Scientist: A loop phenylalanine, met by side chains from the binder's first and third helices, marks this site on the DUF559 domain-containing protein from unclassified Bacteroides.

The target is: MNITEVNNNEYTHPAAERLWQMLKDRQVKDLFFFHHCRVGMYTLEFYCPAVYLAVELYNETDSSDIPDAEREEYLEDCYGIRIIRFGRQEVLDEPSHVQNEIVRQVEGRMFCEEEPKPHS

The starting minibinder is: SYLSDEELDRIKAEIEDVMDNLARRLAEGKISKEEVKSILKKYLRKNYPGLSPDNFEQALQMAMMYVVHEARALARQ

Co-folded model of the target and the binder:
Amino acid sequence: MNITEVNNNEYTHPAAERLWQMLKDRQVKDLFFFHHCRVGMYTLEFYCPAVYLAVELYNETDSSDIPDAEREEYLEDCYGIRIIRFGRQEVLDEPSHVQNEIVRQVEGRMFCEEEPKPHS
Amino acid sequence: SYLSDEELDRIKAEIEDVMDNLARRLAEGKISKEEVKSILKKYLRKNYPGLSPDNFEQALQMAMMYVVHEARALARQ
């Protein structure tokens, strides 16, 4: 974190750093999040394997930054991974709201007794 | 405290051959996910005896994640 803090370059966006600070070290329901996880042909920005939940950022000011339906279908069908997305500015401006929604999503998946099944 | 990303990446690189072997065996149905976890626990205790309980669990969860996902990727080929 202190070695990876970068405001506007190719390594770390401030919103990404803020989001990681919310997720790291089992802060969400005592579960581990990992970042930059390769899964099949894609990489997940932030991922909780215990509940198969990925969290990602989008740039609200870039109208071309929209969900990649092929990628989301692949991850859901092949790995059972759900992706939730937050705006960069949303994370910076409303961090408590973002954290609460992540907790809610995680809790909803913790009560599912079955491991997500992949589909072809 | 928990391991940094750099420390986790180092461990991941050091145990990658073991994880790859387990992923192939899991994908082939020759071992179960429970057996993978047991083998990884034994391996980590032997080769990283200085890990705190929290760091041990963190490394174990990282290793389990990679083995399970790699096995699923192999099964789809």

How do they meet?

Colleague: That residue is target F34. The binder's third helix runs past target F32 and F34, across Y47 and on to C78 and Y79. All structures and binding outcomes here are computed, and would need experiments to confirm them.

Scientist: The first binder substitution is Q61→V, in the third helix, where glutamine rests against target F32 and F34. What happens?

Colleague: It ranks far worse than the starting design, which remains the baseline. No reliable binding arrangement emerges, so the contacts cannot say why.

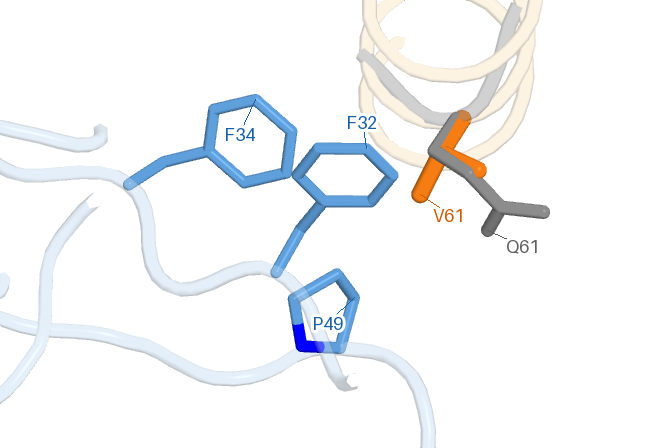
Q61→V overlaid on the earlier pose, with the old side chain gray, the new one orange, and target F32, F34 and P49 blue. Only one of the repeated predictions is pictured each time, with dashes for its possible hydrogen bonds; the text follows the consensus of the predictions, so the two can differ.

Scientist: What about R76→L, at that helix's far end, where arginine touches target C78?

Colleague: Predicted affinity decreases sharply. The binder's placement becomes uncertain, leaving the cause open.

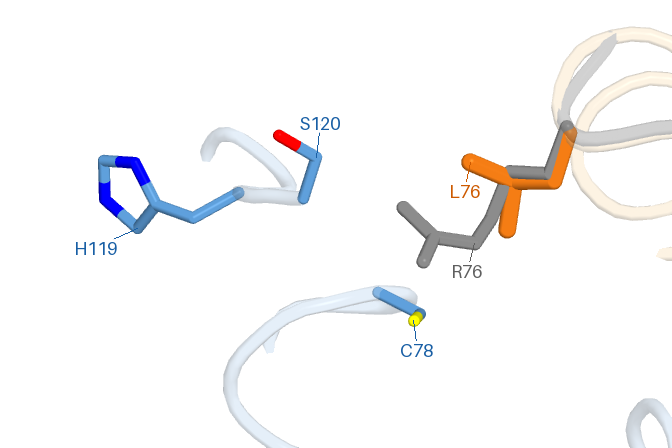
R76→L overlaid on the earlier pose, beside target C78, H119 and S120.

Scientist: Binder R72, a turn earlier, leans on target Y79 and hydrogen-bonds to the backbone of Y79 and P116. And R72→H?

Colleague: That ranks far worse, with no dependable pose. Histidine may be too short to reach those backbone atoms.

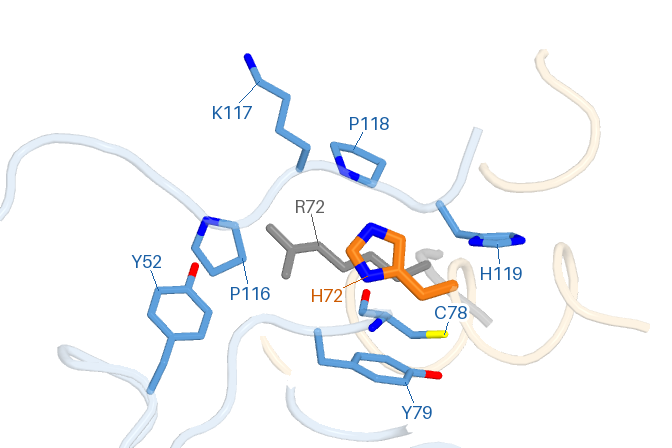
R72→H with nearby target residues, including Y79 and P116.

Scientist: Next is Y2→F/M19→R/R76→L. The binder's loop residue Y2 lies against target D25, R26 and F32, its M19 in the first helix has no lasting contact, and its R76 meets target C78.

Colleague: The modelled interaction gets much stronger, and this becomes the baseline. Binder F2 keeps the tyrosine's partners, R19 stays off the interface, and L76 touches target Y79 as well as C78. Leucine plausibly suits that nonpolar patch, but alone it ranks far worse, so the credit belongs to the combination.

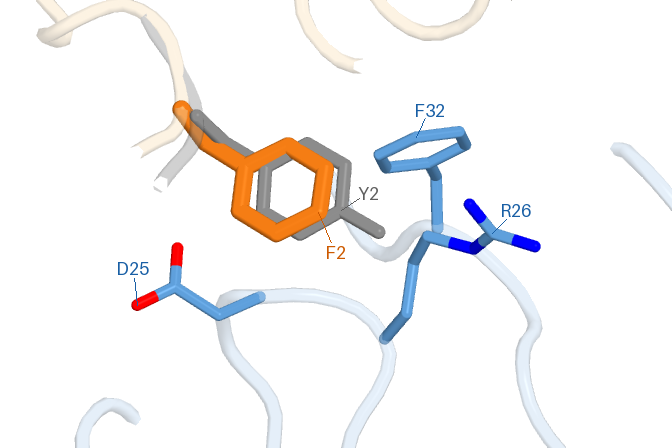
Y2→F beside target D25, R26 and F32.

Scientist: How about E57→D/M62→A? In the third helix, the glutamate contacts target F32 and the methionine target F34.

Colleague: The pair is predicted to diminish binding greatly, and no convincing complex forms. Both side chains get shorter, which could uncover the rings, though their effects cannot be separated.

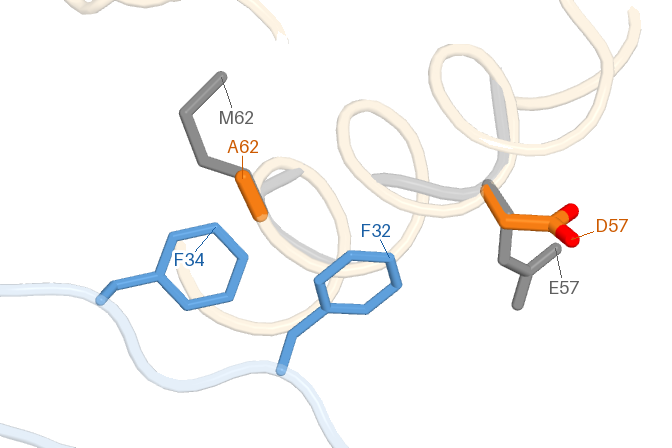
E57→D/M62→A overlaid on the earlier pose, near target F32 and F34.

Scientist: In the same helix, take A59→V/Q61→V. The alanine has no regular target partner, while the glutamine still meets target F32 and F34.

Colleague: Predicted affinity increases, and both substitutions carry forward. V61 sits against the same rings, and binder E57 gains a salt bridge to target R26. A compact hydrophobic side chain seems suited to that surface, yet Q61→V alone ranks far worse in the starting design. Its effect apparently depends on V59, the earlier substitutions, or both.

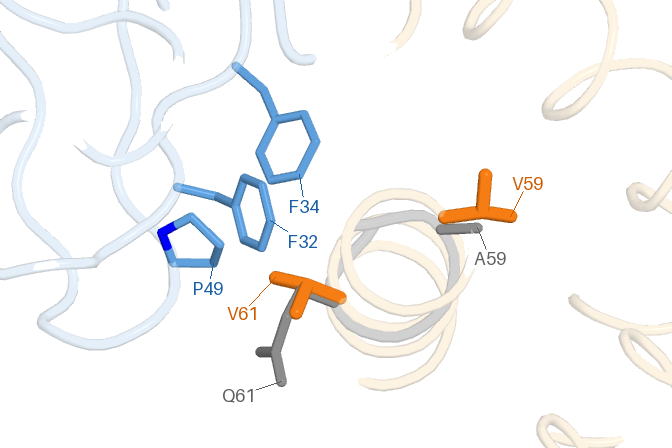
A59→V/Q61→V with target F32, F34 and P49.

Scientist: What does A13→S do, at a first-helix position without steady target contact?

Colleague: The ranking is essentially unchanged, so the baseline keeps alanine. Serine does not engage the target either.

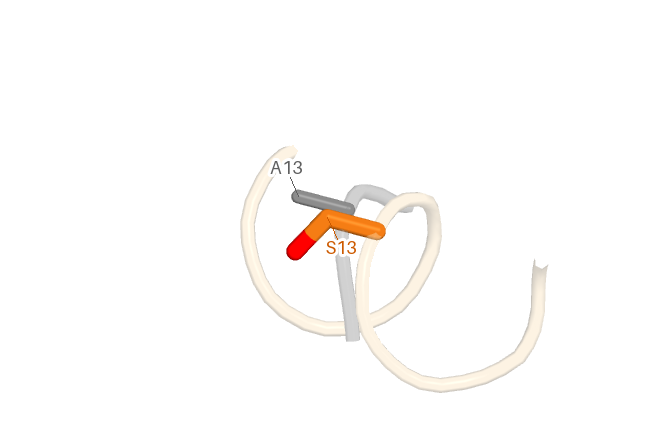
A13→S, with no target residue near enough to draw.

Scientist: Binder Q58, in the third helix, lies against target F32. How does Q58→R fare?

Colleague: The modelled interaction gets weaker. Arginine reaches both target F32 and F34, but binder F2 loses touch with target R26 and F32. The local gain may come at the expense of the binder's loop.

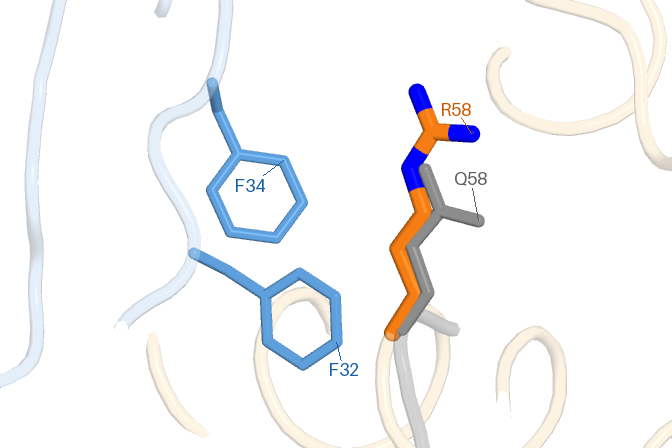
Q58→R beside target F32 and F34.

Scientist: Consider F2→Y/D5→Q/L8→K. The phenylalanine meets target D25, R26 and F32. In the first helix, the aspartate touches and hydrogen-bonds to target H35, and the leucine contacts target F34.

Colleague: It ranks far worse and cannot be placed reliably. A charge against target F34 could be costly, as could disturbing the hydrogen bond or restoring the tyrosine hydroxyl, but this trial isolates none of them.

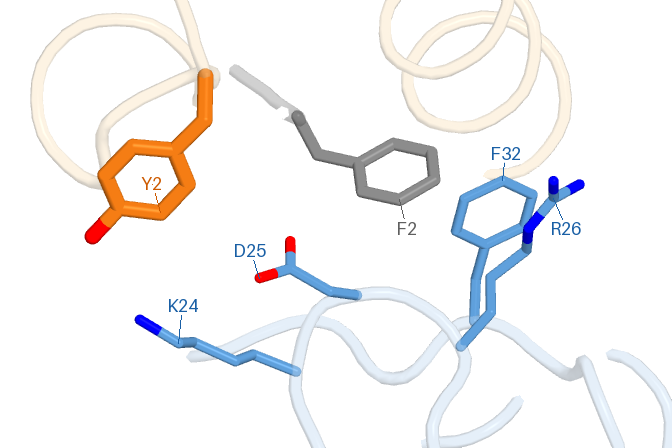
F2→Y with target K24, D25, R26 and F32.

Scientist: And V68→I/R72→Y/L76→E, along the third helix? The valine grazes target Y52, the arginine rests on target Y79, and the leucine meets target C78 and Y79.

Colleague: Predicted affinity decreases steeply. I68 still just brushes target Y52, Y72 contacts target Y79 and P118, and E76 keeps only target C78. Glutamate may be a poor substitute for leucine beside the aromatic ring, although the other substitutions could contribute.

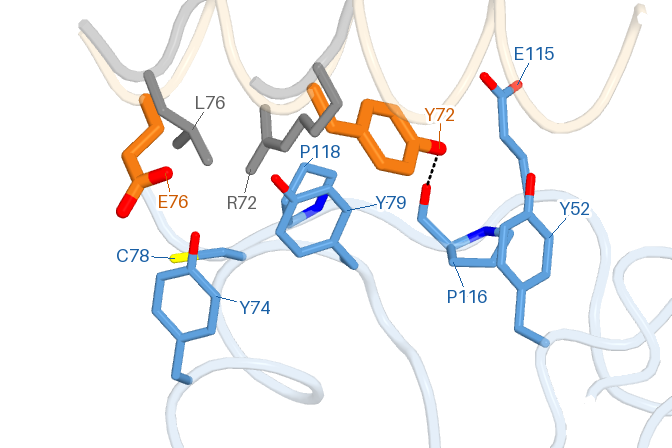
R72→Y/L76→E among target residues including C78, Y79 and P118.

Scientist: Midway along that helix, binder M65 nestles among target F34, C37, Y47 and P49. What follows from M65→A?

Colleague: The modelled interaction gets much weaker, with no trustworthy pose. Alanine's methyl group probably leaves empty a hydrophobic space that the long, flexible methionine fills.

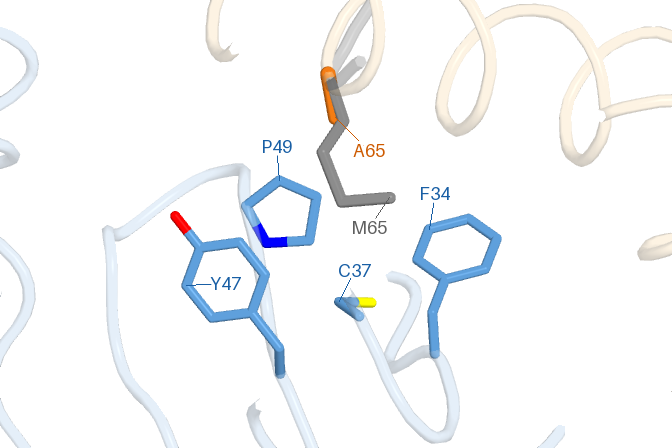
M65→A overlaid on the earlier pose, with target F34, C37, Y47 and P49.

Scientist: What about R72→Y alone, replacing the arginine that rests on target Y79?

Colleague: It ranks about level with the baseline, and arginine stays. Tyrosine preserves that contact, while binder E57 loses its salt bridge to target R26. This suggests that the earlier triple's drop involves V68→I, L76→E or their interplay with the tyrosine.

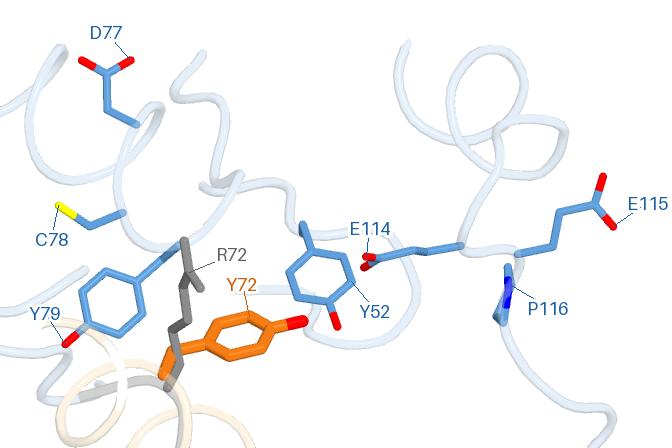
R72→Y near target residues including Y52, C78 and Y79.

Scientist: Then L8→I/A73→L. The leucine touches target F34, and the alanine, in the third helix, only skims target Y79.

Colleague: Together they are predicted to diminish binding severely, leaving the arrangement unresolved. Isoleucine's branching near the backbone might fit poorly, or the added leucine might crowd target Y79.

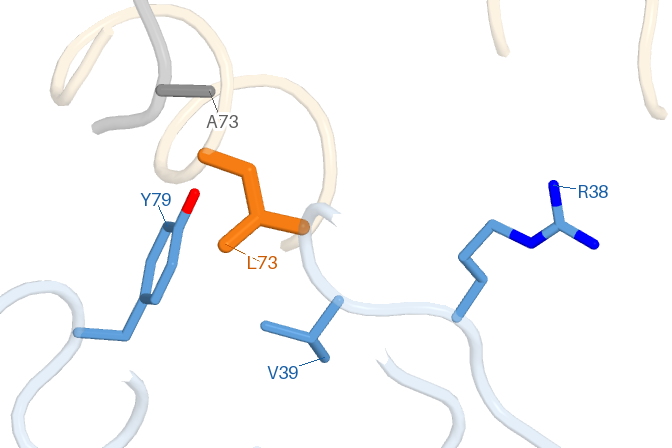
A73→L beside target R38, V39 and Y79.

Scientist: Binder E6, in the first helix, has no persistent target contact. What does E6→A do?

Colleague: It is predicted to boost binding and joins the baseline. Alanine has no steady partner either, so its contacts do not explain the gain. Its preference for helices might help.

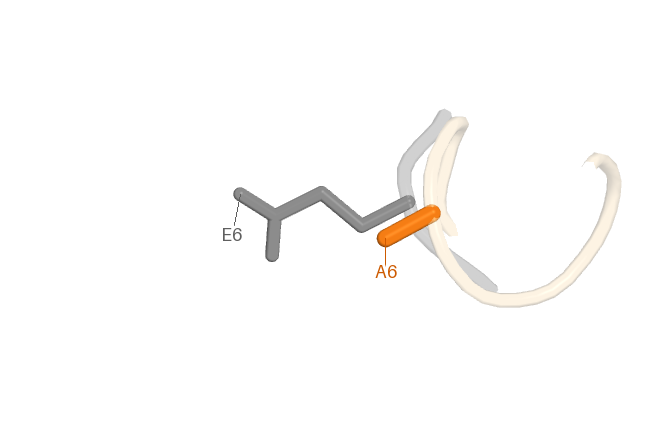
E6→A, with no target residue close enough to show.

Scientist: How about F2→E/V61→Y/R72→V? The phenylalanine adjoins target D25, R26 and F32, and the valine target F32 and F34. The arginine now touches target Y79 and P118 and hydrogen-bonds to the backbone of target C78 and H119.

Colleague: That ranks far worse, without a credible pose. Losing the loop's aromatic ring, crowding position 61 and shortening position 72 are all possible causes.

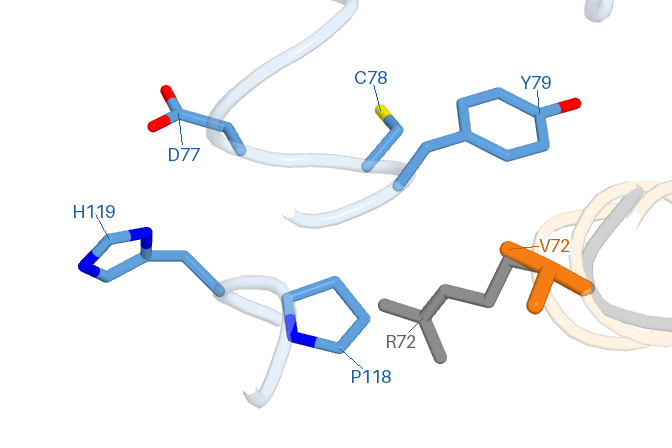
R72→V overlaid on the earlier pose, near target C78, Y79, P118 and H119.

Scientist: And L8→W, where leucine meets target F34?

Colleague: Predicted affinity decreases greatly. Tryptophan still touches that ring, but binder F2 loses target R26 and F32, and binder D5 loses its hydrogen bond to target H35. The bulky indole probably pushes the binder's N-terminal segment out of position.

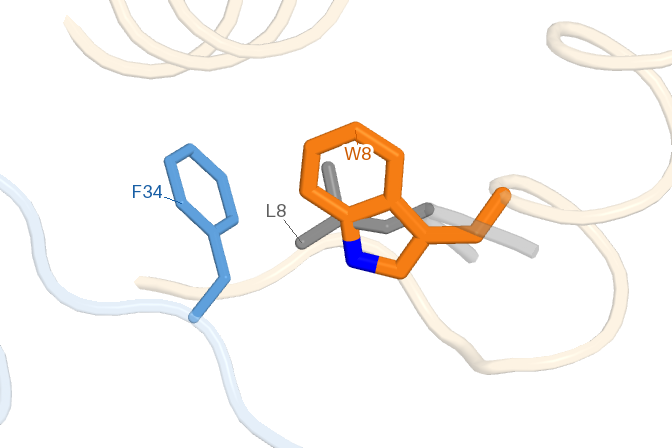
L8→W next to target F34.

Scientist: Take F2→M/Q58→M/A73→V. The phenylalanine contacts target D25, R26 and F32, the glutamine shares target F32, and the alanine lightly brushes target Y79.

Colleague: The modelled interaction gets far weaker, and the binder has no well-defined placement. All the replacements are hydrophobic, so shape may matter as well as greasiness, but no single one can be blamed.

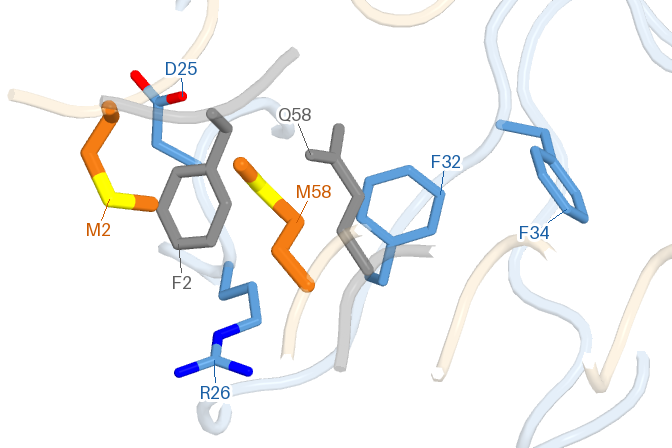
F2→M/Q58→M with target D25, R26, F32 and F34.

Scientist: What of R72→W? The arginine lies against target Y79 and P118 and bonds to the backbone of target C78 and H119.

Colleague: It ranks worse. Tryptophan contacts target Y52 and Y79, giving up P118 and the hydrogen bonds. Those losses may explain it, since tyrosine's neutral result comes against a baseline whose arginine lacks those bonds.

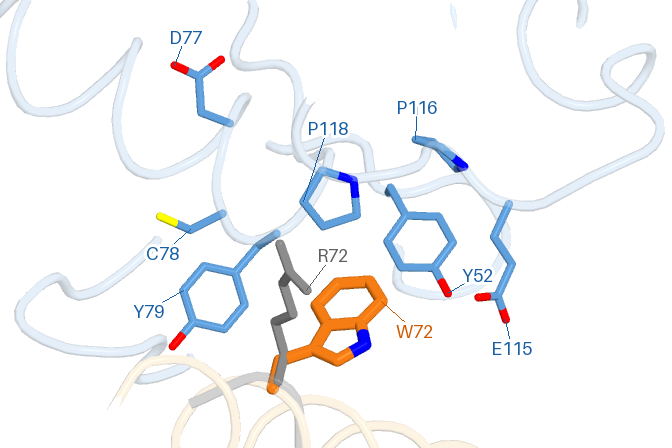
R72→W among target residues including Y52, C78, Y79 and P118.

Scientist: Which design is best overall?

Colleague: The one carrying Y2→F/E6→A/M19→R/A59→V/Q61→V/R76→L, which ranks far better than the start and has a confidently predicted interface.

Its sequence is: SFLSDAELDRIKAEIEDVRDNLARRLAEGKISKEEVKSILKKYLRKNYPGLSPDNFEQVLVMAMMYVVHEARALALQ

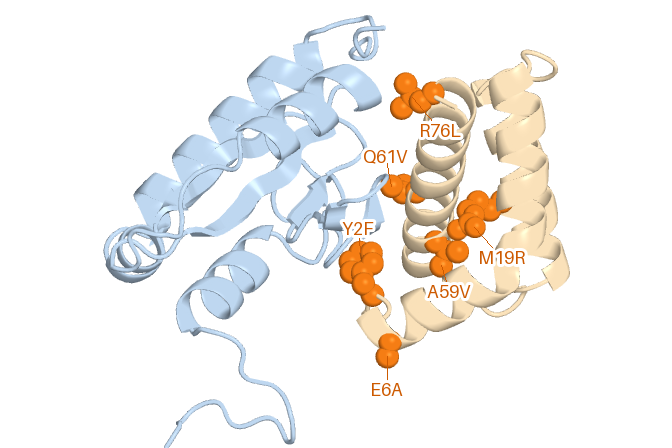
The whole final complex, with the target pale blue, the binder pale orange and side chains that differ from the start as orange spheres.

Scientist: So what does this target want from a binder?

Colleague: The predictions favor closely fitted cover for target F32 and F34, supplied by binder F2, L8, V61 and M62, with E57 and Q58 alongside. They favor a long hydrophobic side chain at 65, reaching target F34, C37, Y47 and P49. Around target Y79, the best design uses arginine at 72, which can also bond to backbone, and leucine at 76. Both L76 and V61 are favored only in company with other substitutions.

Polar contacts complete the model: binder D5 with target H35, binder H69 with target Y47, binder K33 with target Y52 and E115, and binder D54 with target R26, though none is tested alone. The predictions argue against alanine at 65, tryptophan at 8, arginine at 58, and histidine or tryptophan at 72. Less directly, they discourage new charges at 2, 8 and 76, where nonpolar side chains meet the target's rings.